# Fitting a minibinder to a DUF4488 protein

How does a small helical protein cover a surface where exposed aromatic and aliphatic side chains lie among charges and hydrogen-bonding groups? It must shield the greasy patches from water without leaving buried polar atoms unpartnered. Here a 92-residue minibinder meets that problem on a DUF4488 domain-containing protein from Flavobacteriaceae. Every structure and every effect on binding described here is computed, not measured.

Target sequence: MRNIYILFLLTFLSVPLSAQNSLVHIPASKTLVGIWKQTGVTNPRTGEIMDVKSGNYKVINADGTYYTFITWGIENPSKDTGIGQYGTYKVTSENTLVENIVQHTVNPMLNGKNSILKFELIDDNTLMMAWSPNTINWVKERWTRLPLSM

Starting binder: SEKVEEAKMQLGMASSPESLLVFAIMLLRNADDPEYGGFSRDEIEEALREVLKSYVKKLAKNADEFVDIAMREADGEIDIDEAMDELEDILQ

The predicted pose of the binder on its target:
Amino acid sequence: MRNIYILFLLTFLSVPLSAQNSLVHIPASKTLVGIWKQTGVTNPRTGEIMDVKSGNYKVINADGTYYTFITWGIENPSKDTGIGQYGTYKVTSENTLVENIVQHTVNPMLNGKNSILKFELIDDNTLMMAWSPNTINWVKERWTRLPLSM
Amino acid sequence: SEKVEEAKMQLGMASSPESLLVFAIMLLRNADDPEYGGFSRDEIEEALREVLKSYVKKLAKNADEFVDIAMREADGEIDIDEAMDELEDILQ
């Protein structure tokens, strides 16, 4: 009940809530939520994923927002870090989501547009994503969860 | 041209420099193929250069080298591992 949540919130500041104690944690592997590093891209000759050293990160938030950022100097990160894009997302099936791109720093023509992505959580810390600008050619990427406690 | 603008839209969806390189190579290797949009090599190059101009200043500054890497891989002069190593160097 809503009143239970309000009372629960008021006691949260001083003691763990009883309902939340029974739900000590939800393993990260059960959600898209997290901070993800791009660790693989499609090999254009074989179609298989190849490893990459990248400074490309994606943050997927529980509130339905996301953003990406890029760090330069992969082994020695530079001061030049920039937001790649940000917006909202909605999961539309067990393996698809739609991003509404609020702002795309690289290509402002994408502002306000939707991007459909296929996804698969391979294991607790590995997310396969695929994007397609034309629904015919799909580019697959491997994203690895940063080892952050949830 | 309308073809160039269409190619820009497609290339600009890439989430990272590495994905941009891969997709650019896919288009270049399949230039003129209707299943890949029917873009000519020249249209792909023009679109890629325009996307790179909008990219973070580091890629925009090295756009000539980025395009050269993509074309040499697409032409078989280097392989994808060599292309990624060269990309890493220009991202330093």

The site consists mostly of strands and loops. In the starting model, the binder's first two helices meet target residues including Val41, Pro44, Leu110, Trp131 and Pro133, while the loop after helix 3 reaches target Trp72. Each variant makes one edit to the best design so far.

## Glu35→Asp

What happens when this acidic loop residue is shortened?

Result: Predicted binding is essentially unchanged, and the edit is not kept. Either side chain only grazes target Ile136 and Asn137, so there is probably little to gain or lose.

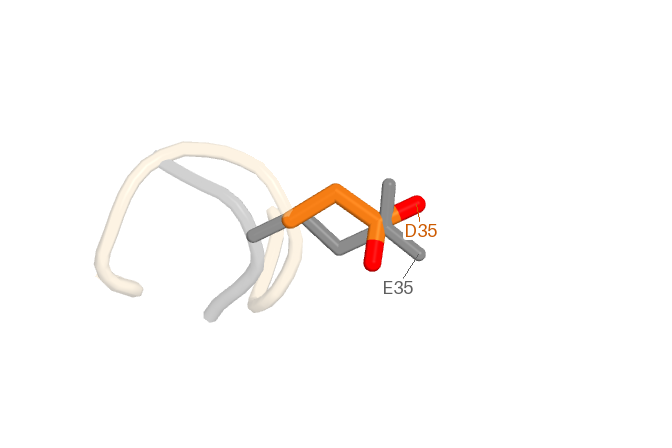
Glu35→Asp, with the old side chain gray and the new one orange; target residues, otherwise blue, are too distant to appear. In every panel, a dashed line is a polar contact in that particular model; the text counts only contacts that most of the models share.

## Lys8→Asn

Does a short, neutral amide in helix 1 make a difference?

Result: The variant is predicted to bind about as tightly, so Lys8 stays. Lysine skims target Asn107 and Met109, whereas asparagine hydrogen-bonds to Asn107. Losses elsewhere, including the backbone bond between binder Leu91 and target Gly73, may offset that gain.

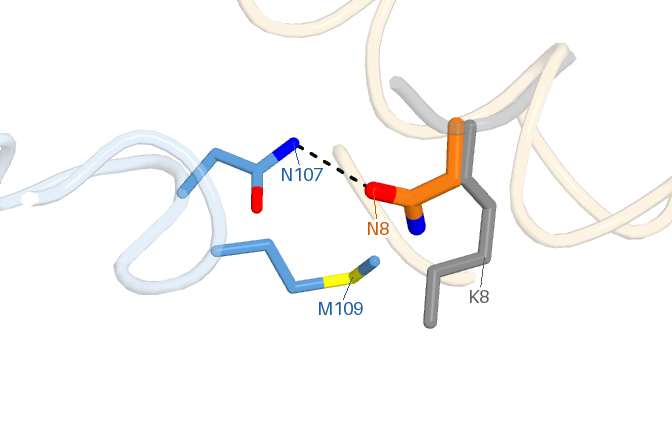
Lys8→Asn beside target Asn107 and Met109.

## Glu18→Lys

What follows from reversing a charge early in helix 2?

Result: Predicted binding is reduced, and Glu18 stays. Glutamate rests against target Val52 and Ser54. Lysine keeps Val52 and hydrogen-bonds to the backbone of target Lys53, but loses Ser54. A positive charge may be unwelcome so near a target lysine.

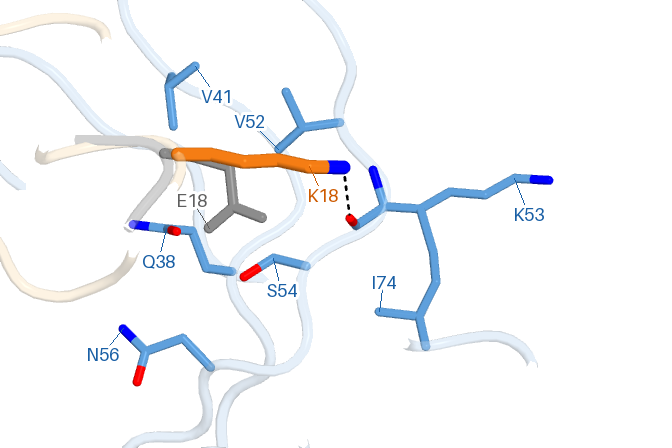
Glu18→Lys with target Val52, Lys53 and Ser54.

## Gln10→Glu

How does helix 1 respond to an acid in place of an amide?

Result: There is no appreciable change in predicted binding, and the edit is dropped. Both residues lie against target Pro133, a contact that seems to depend on their shared shape more than on charge.

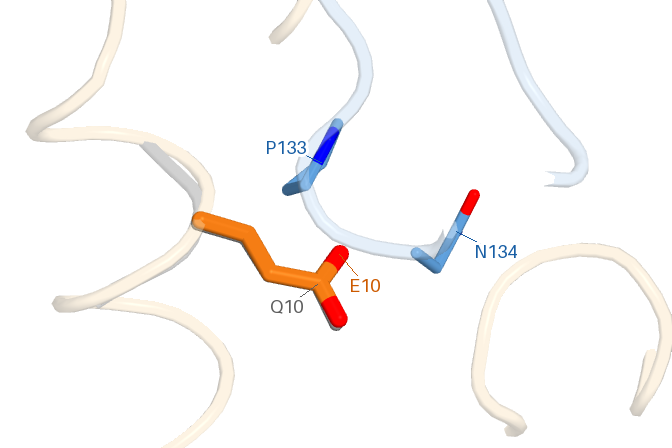
Gln10→Glu near target Pro133 and Asn134.

## Val22→His

What does a polar ring do at this helix 2 position?

Result: The variant is predicted to bind much more weakly and is set aside. Valine nestles against target Val41, Thr42 and Pro44. With histidine the binder cannot be placed reliably, so the new contacts are unknown, though the ring may be too bulky for this spot.

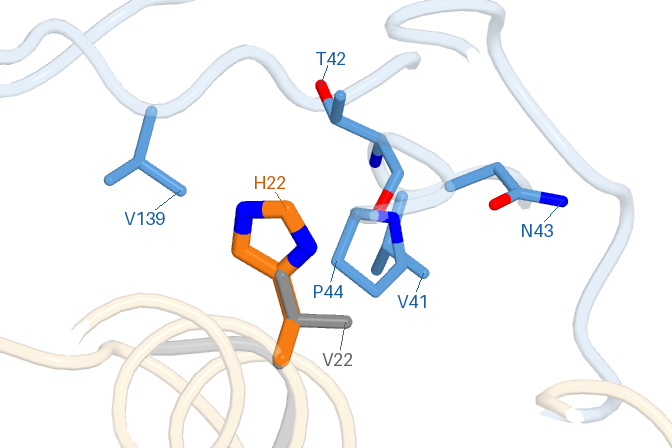
Val22→His with target Val41, Thr42 and Pro44.

## Arg29→Phe

What if an aromatic ring replaces a positive charge farther along helix 2?

Result: Predicted binding holds level, and Arg29 remains. Phenylalanine still touches target Arg45 and removes the pairing of like charges, but gives up arginine's hydrogen bond to the backbone of target Pro44. These effects may cancel.

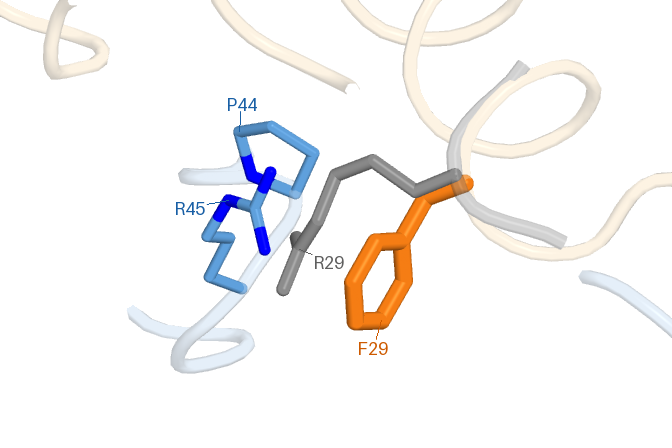
Arg29→Phe beside target Pro44 and Arg45.

## Val56→Pro

How does proline fare in the loop after helix 3?

Result: Predicted binding is greatly improved, making this the best design so far. Like valine, proline leans on target Trp72, and elsewhere binder Glu18 gains a hydrogen bond to target Ser54. The local contacts do not explain so large a gain. Possibly the loop settles better without valine, which branches close to the backbone.

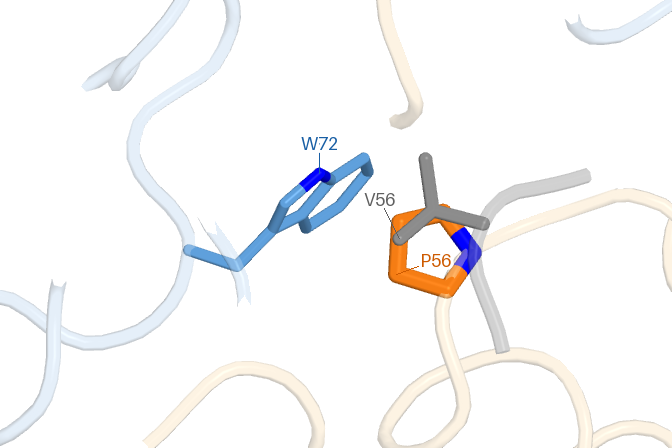
Val56→Pro next to target Trp72.

## Glu18→Gln

With Pro56 in place, does neutralizing this helix 2 acid matter?

Result: Predicted binding is about the same, so Glu18 is retained. Glutamate's hydrogen bond to target Ser54 gives way to one from glutamine to target Asn56, apparently an even trade in this design.

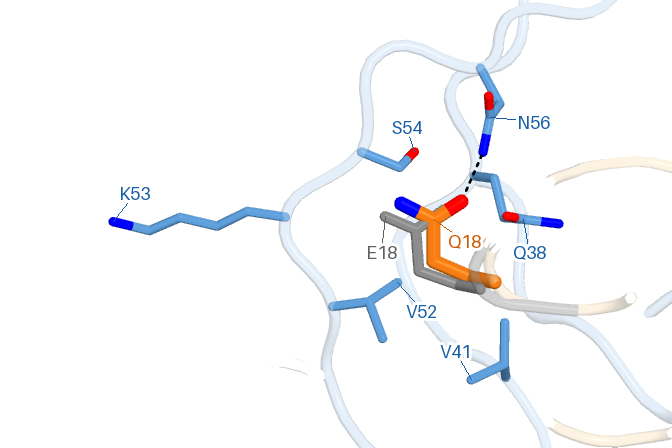
Glu18→Gln with target Lys53, Ser54 and Asn56.

## Tyr36→Phe

What comes of removing this loop residue's hydroxyl?

Result: The edit leaves predicted binding essentially unchanged and is not adopted. Either ring sits against target Asn137, suggesting that the hydroxyl adds little.

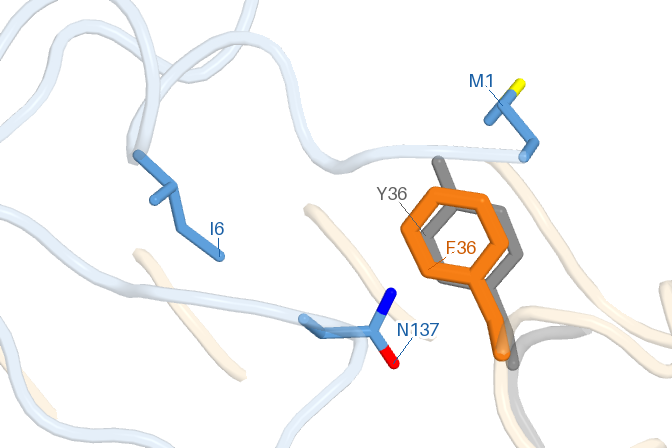
Tyr36→Phe with target Met1, Ile6 and Asn137.

## Met84→Phe

How does a rigid ring compare with a flexible chain in helix 5?

Result: This variant is predicted to bind more tightly, and Phe84 joins Pro56 in the best design so far. Methionine touches target Val52, while phenylalanine reaches target Val41 and Met50, plausibly covering that nonpolar patch better. Binder Glu18 also gains hydrogen bonds to the backbone of target Lys53 and Ser54, so part of the benefit may be indirect.

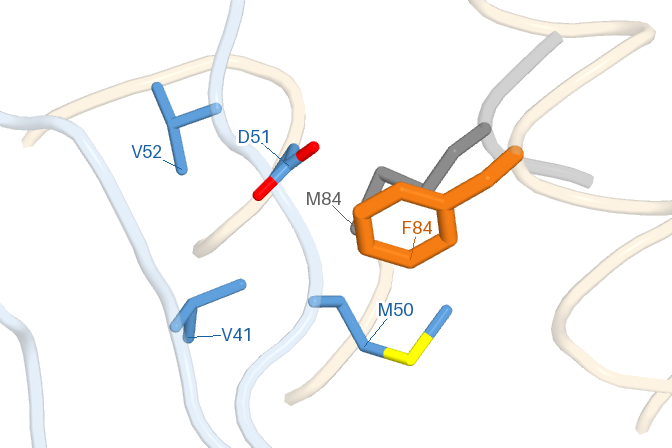
Met84→Phe among target Val41, Met50 and Val52.

## Ala14→Arg

What happens when a long, charged side chain enters the loop between helices 1 and 2?

Result: Predicted binding is sharply reduced, and Ala14 stays. Arginine keeps alanine's contact with target Trp131, adding a salt bridge to target Glu99 and a hydrogen bond to target Ser115. However, it also approaches target Lys58. Repulsion and the cost of burying a large charged group may outweigh the new bonds.

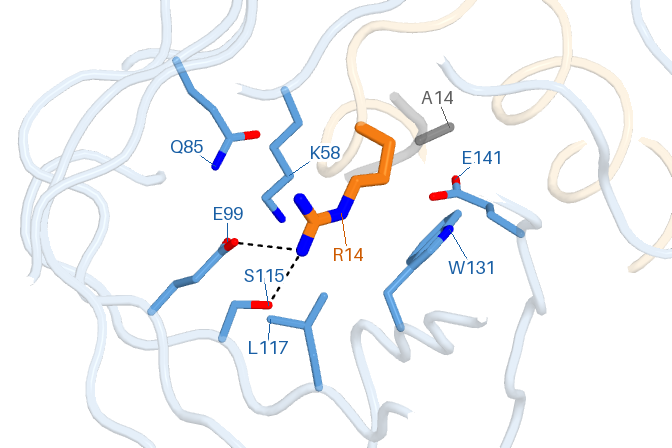
Ala14→Arg with target Lys58, Glu99, Ser115 and Trp131.

## Met9→Lys

What is the effect of a charged chain of similar length in helix 1?

Result: The variant is predicted to bind far more weakly, so Met9 is kept. Methionine lies across target Met109 and Leu110, while lysine holds only Met109. This greasy patch probably cannot repay the cost of stripping water from a charge.

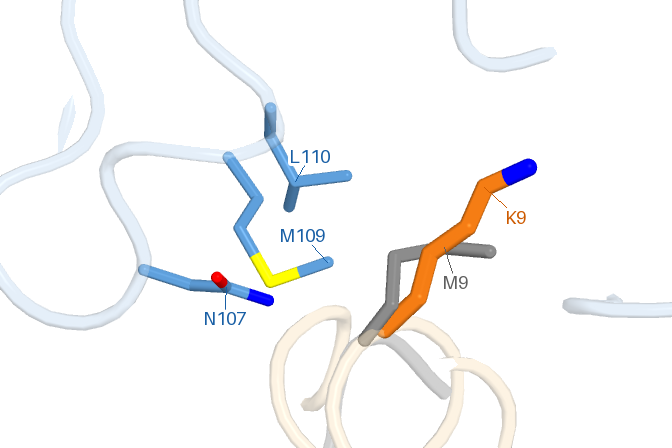
Met9→Lys near target Asn107, Met109 and Leu110.

## Phe23→Leu

How does a smaller hydrophobic residue compare with this ring in helix 2?

Result: Weaker binding is predicted, and Phe23 remains. Phenylalanine spans target Trp131, Pro133 and Val139. Leucine no longer reaches Val139, which suggests that it underfills the space.

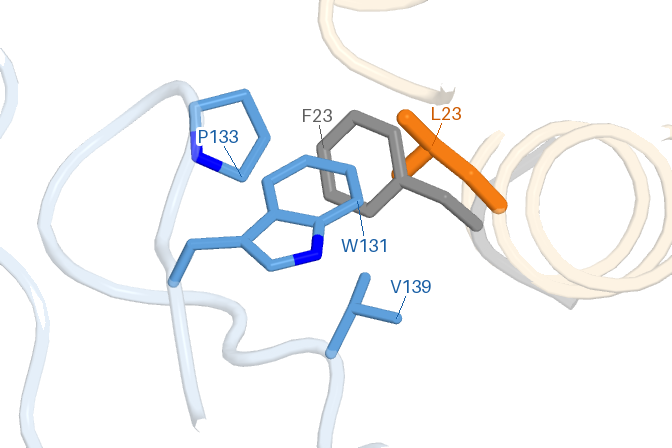
Phe23→Leu with target Trp131, Pro133 and Val139.

## Pro17→His

What does histidine do at the start of helix 2?

Result: Predicted binding is reduced, and the edit is discarded. Proline fits against target Ser54 and Trp72, whereas histidine merely brushes Ser54 and Ile70. Proline rings often stack well on tryptophan, and losing that pairing is a likely cost.

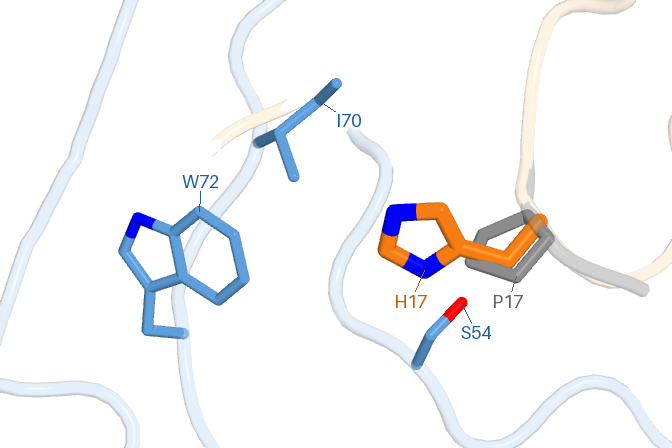
Pro17→His beside target Ser54, Ile70 and Trp72.

## Glu18→Ser

What if a short hydroxyl side chain replaces this helix 2 acid?

Result: The design is predicted to bind more weakly, so Glu18 stays. Serine still touches target Val52 but makes none of glutamate's hydrogen bonds to target Lys53 and Ser54, presumably because it is too short.

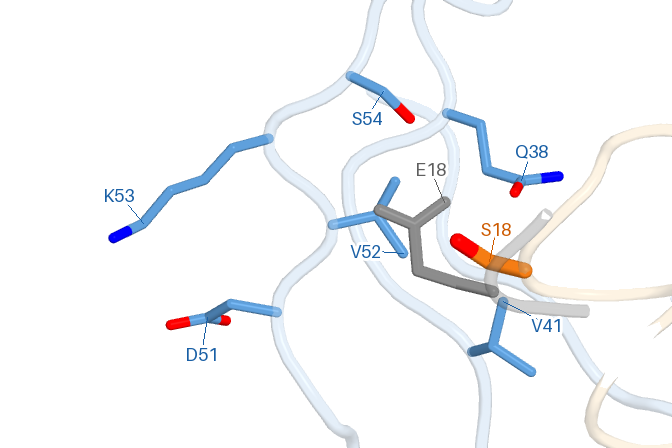
Glu18→Ser with target Val52, Lys53 and Ser54.

## Glu18→Gln alongside Phe84

How does the amide fare now that the binder carries Phe84?

Result: This time predicted binding is reduced, and glutamate is kept. Glutamine preserves the bond to the target's Lys53 backbone and adds one to Asn56, but loses those to Ser54. Binder Ser15 also loses its bonds to target Asn56. Glutamate's network is richer since Phe84 arrived, so the same edit may now have more to disrupt.

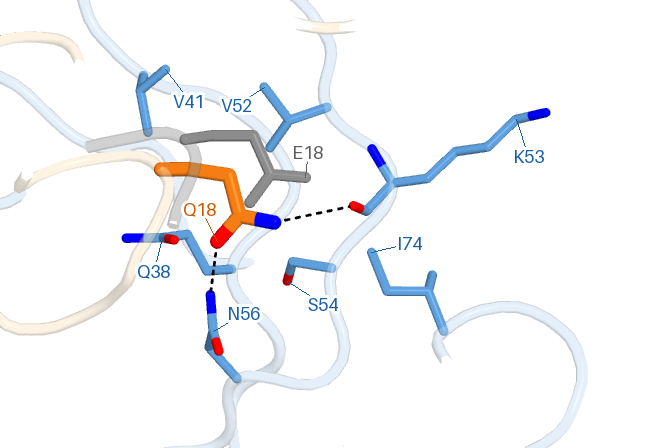
Glu18→Gln among target Val52, Lys53, Ser54 and Asn56.

## Val22→Phe

What does a nonpolar ring do at this helix 2 position?

Result: Predicted binding is greatly reduced, and Val22 stays. Valine contacts target Val41 and Pro44, but phenylalanine retains only Pro44. Since histidine also fares badly, size or shape is a likelier obstacle than polarity.

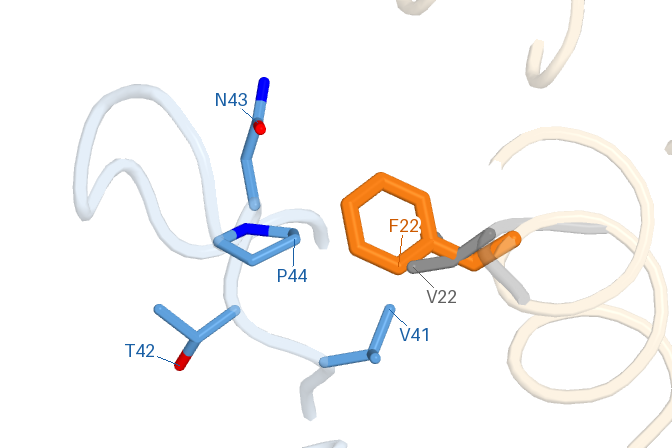
Val22→Phe with target Val41, Thr42, Asn43 and Pro44.

## Pro56→Trp

How does a large aromatic residue compare with proline in the loop after helix 3?

Result: Predicted binding is roughly unchanged, so Pro56 is retained. Both touch target Trp72, with tryptophan exchanging target Asp80 for Ile70. Proline's rigidity therefore seems not to be the only way to improve on valine here.

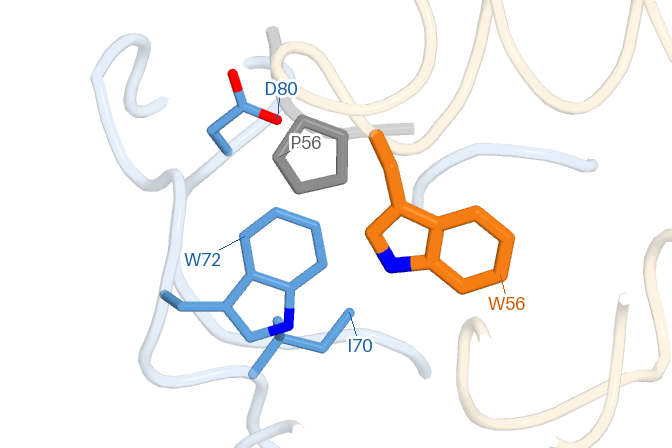
Pro56→Trp near target Ile70, Trp72 and Asp80.

## What this target wants from a binder

The best design overall carries Val56→Pro and Met84→Phe. It is predicted to bind much more tightly than the starting binder, and its interface is modelled with confidence.

Final binder: SEKVEEAKMQLGMASSPESLLVFAIMLLRNADDPEYGGFSRDEIEEALREVLKSYPKKLAKNADEFVDIAMREADGEIDIDEAFDELEDILQ

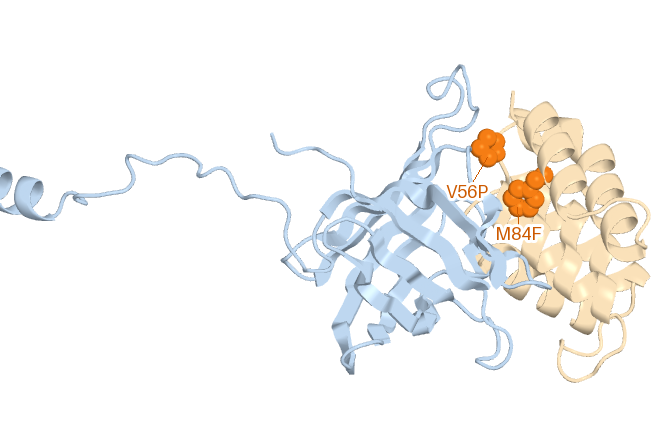
The whole final complex, with the target pale blue, the binder pale orange, and the edited side chains Pro56 and Phe84 as orange spheres.

The predictions favor nonpolar side chains sized to each patch. Binder Met9 covers target Met109 and Leu110, binder Phe23 spans target Trp131, Pro133 and Val139, and binder Phe84 meets target Val41 and Met50. Compact residues suit binder positions 14 and 22. Around target Trp72, the models prefer proline at binder position 17 and proline or tryptophan at 56. The polar stretch at target Lys53 and Ser54 is best served by binder Glu18, particularly once Phe84 is present.

On the binder, the predictions argue against positive charge at positions 9, 14 and 18, rings at 22, and shorter side chains at 18 and 23. Positions 8, 10, 29, 35 and 36 tolerate the edits tried without benefiting. An added hydrogen bond or salt bridge does not by itself ensure tighter predicted binding.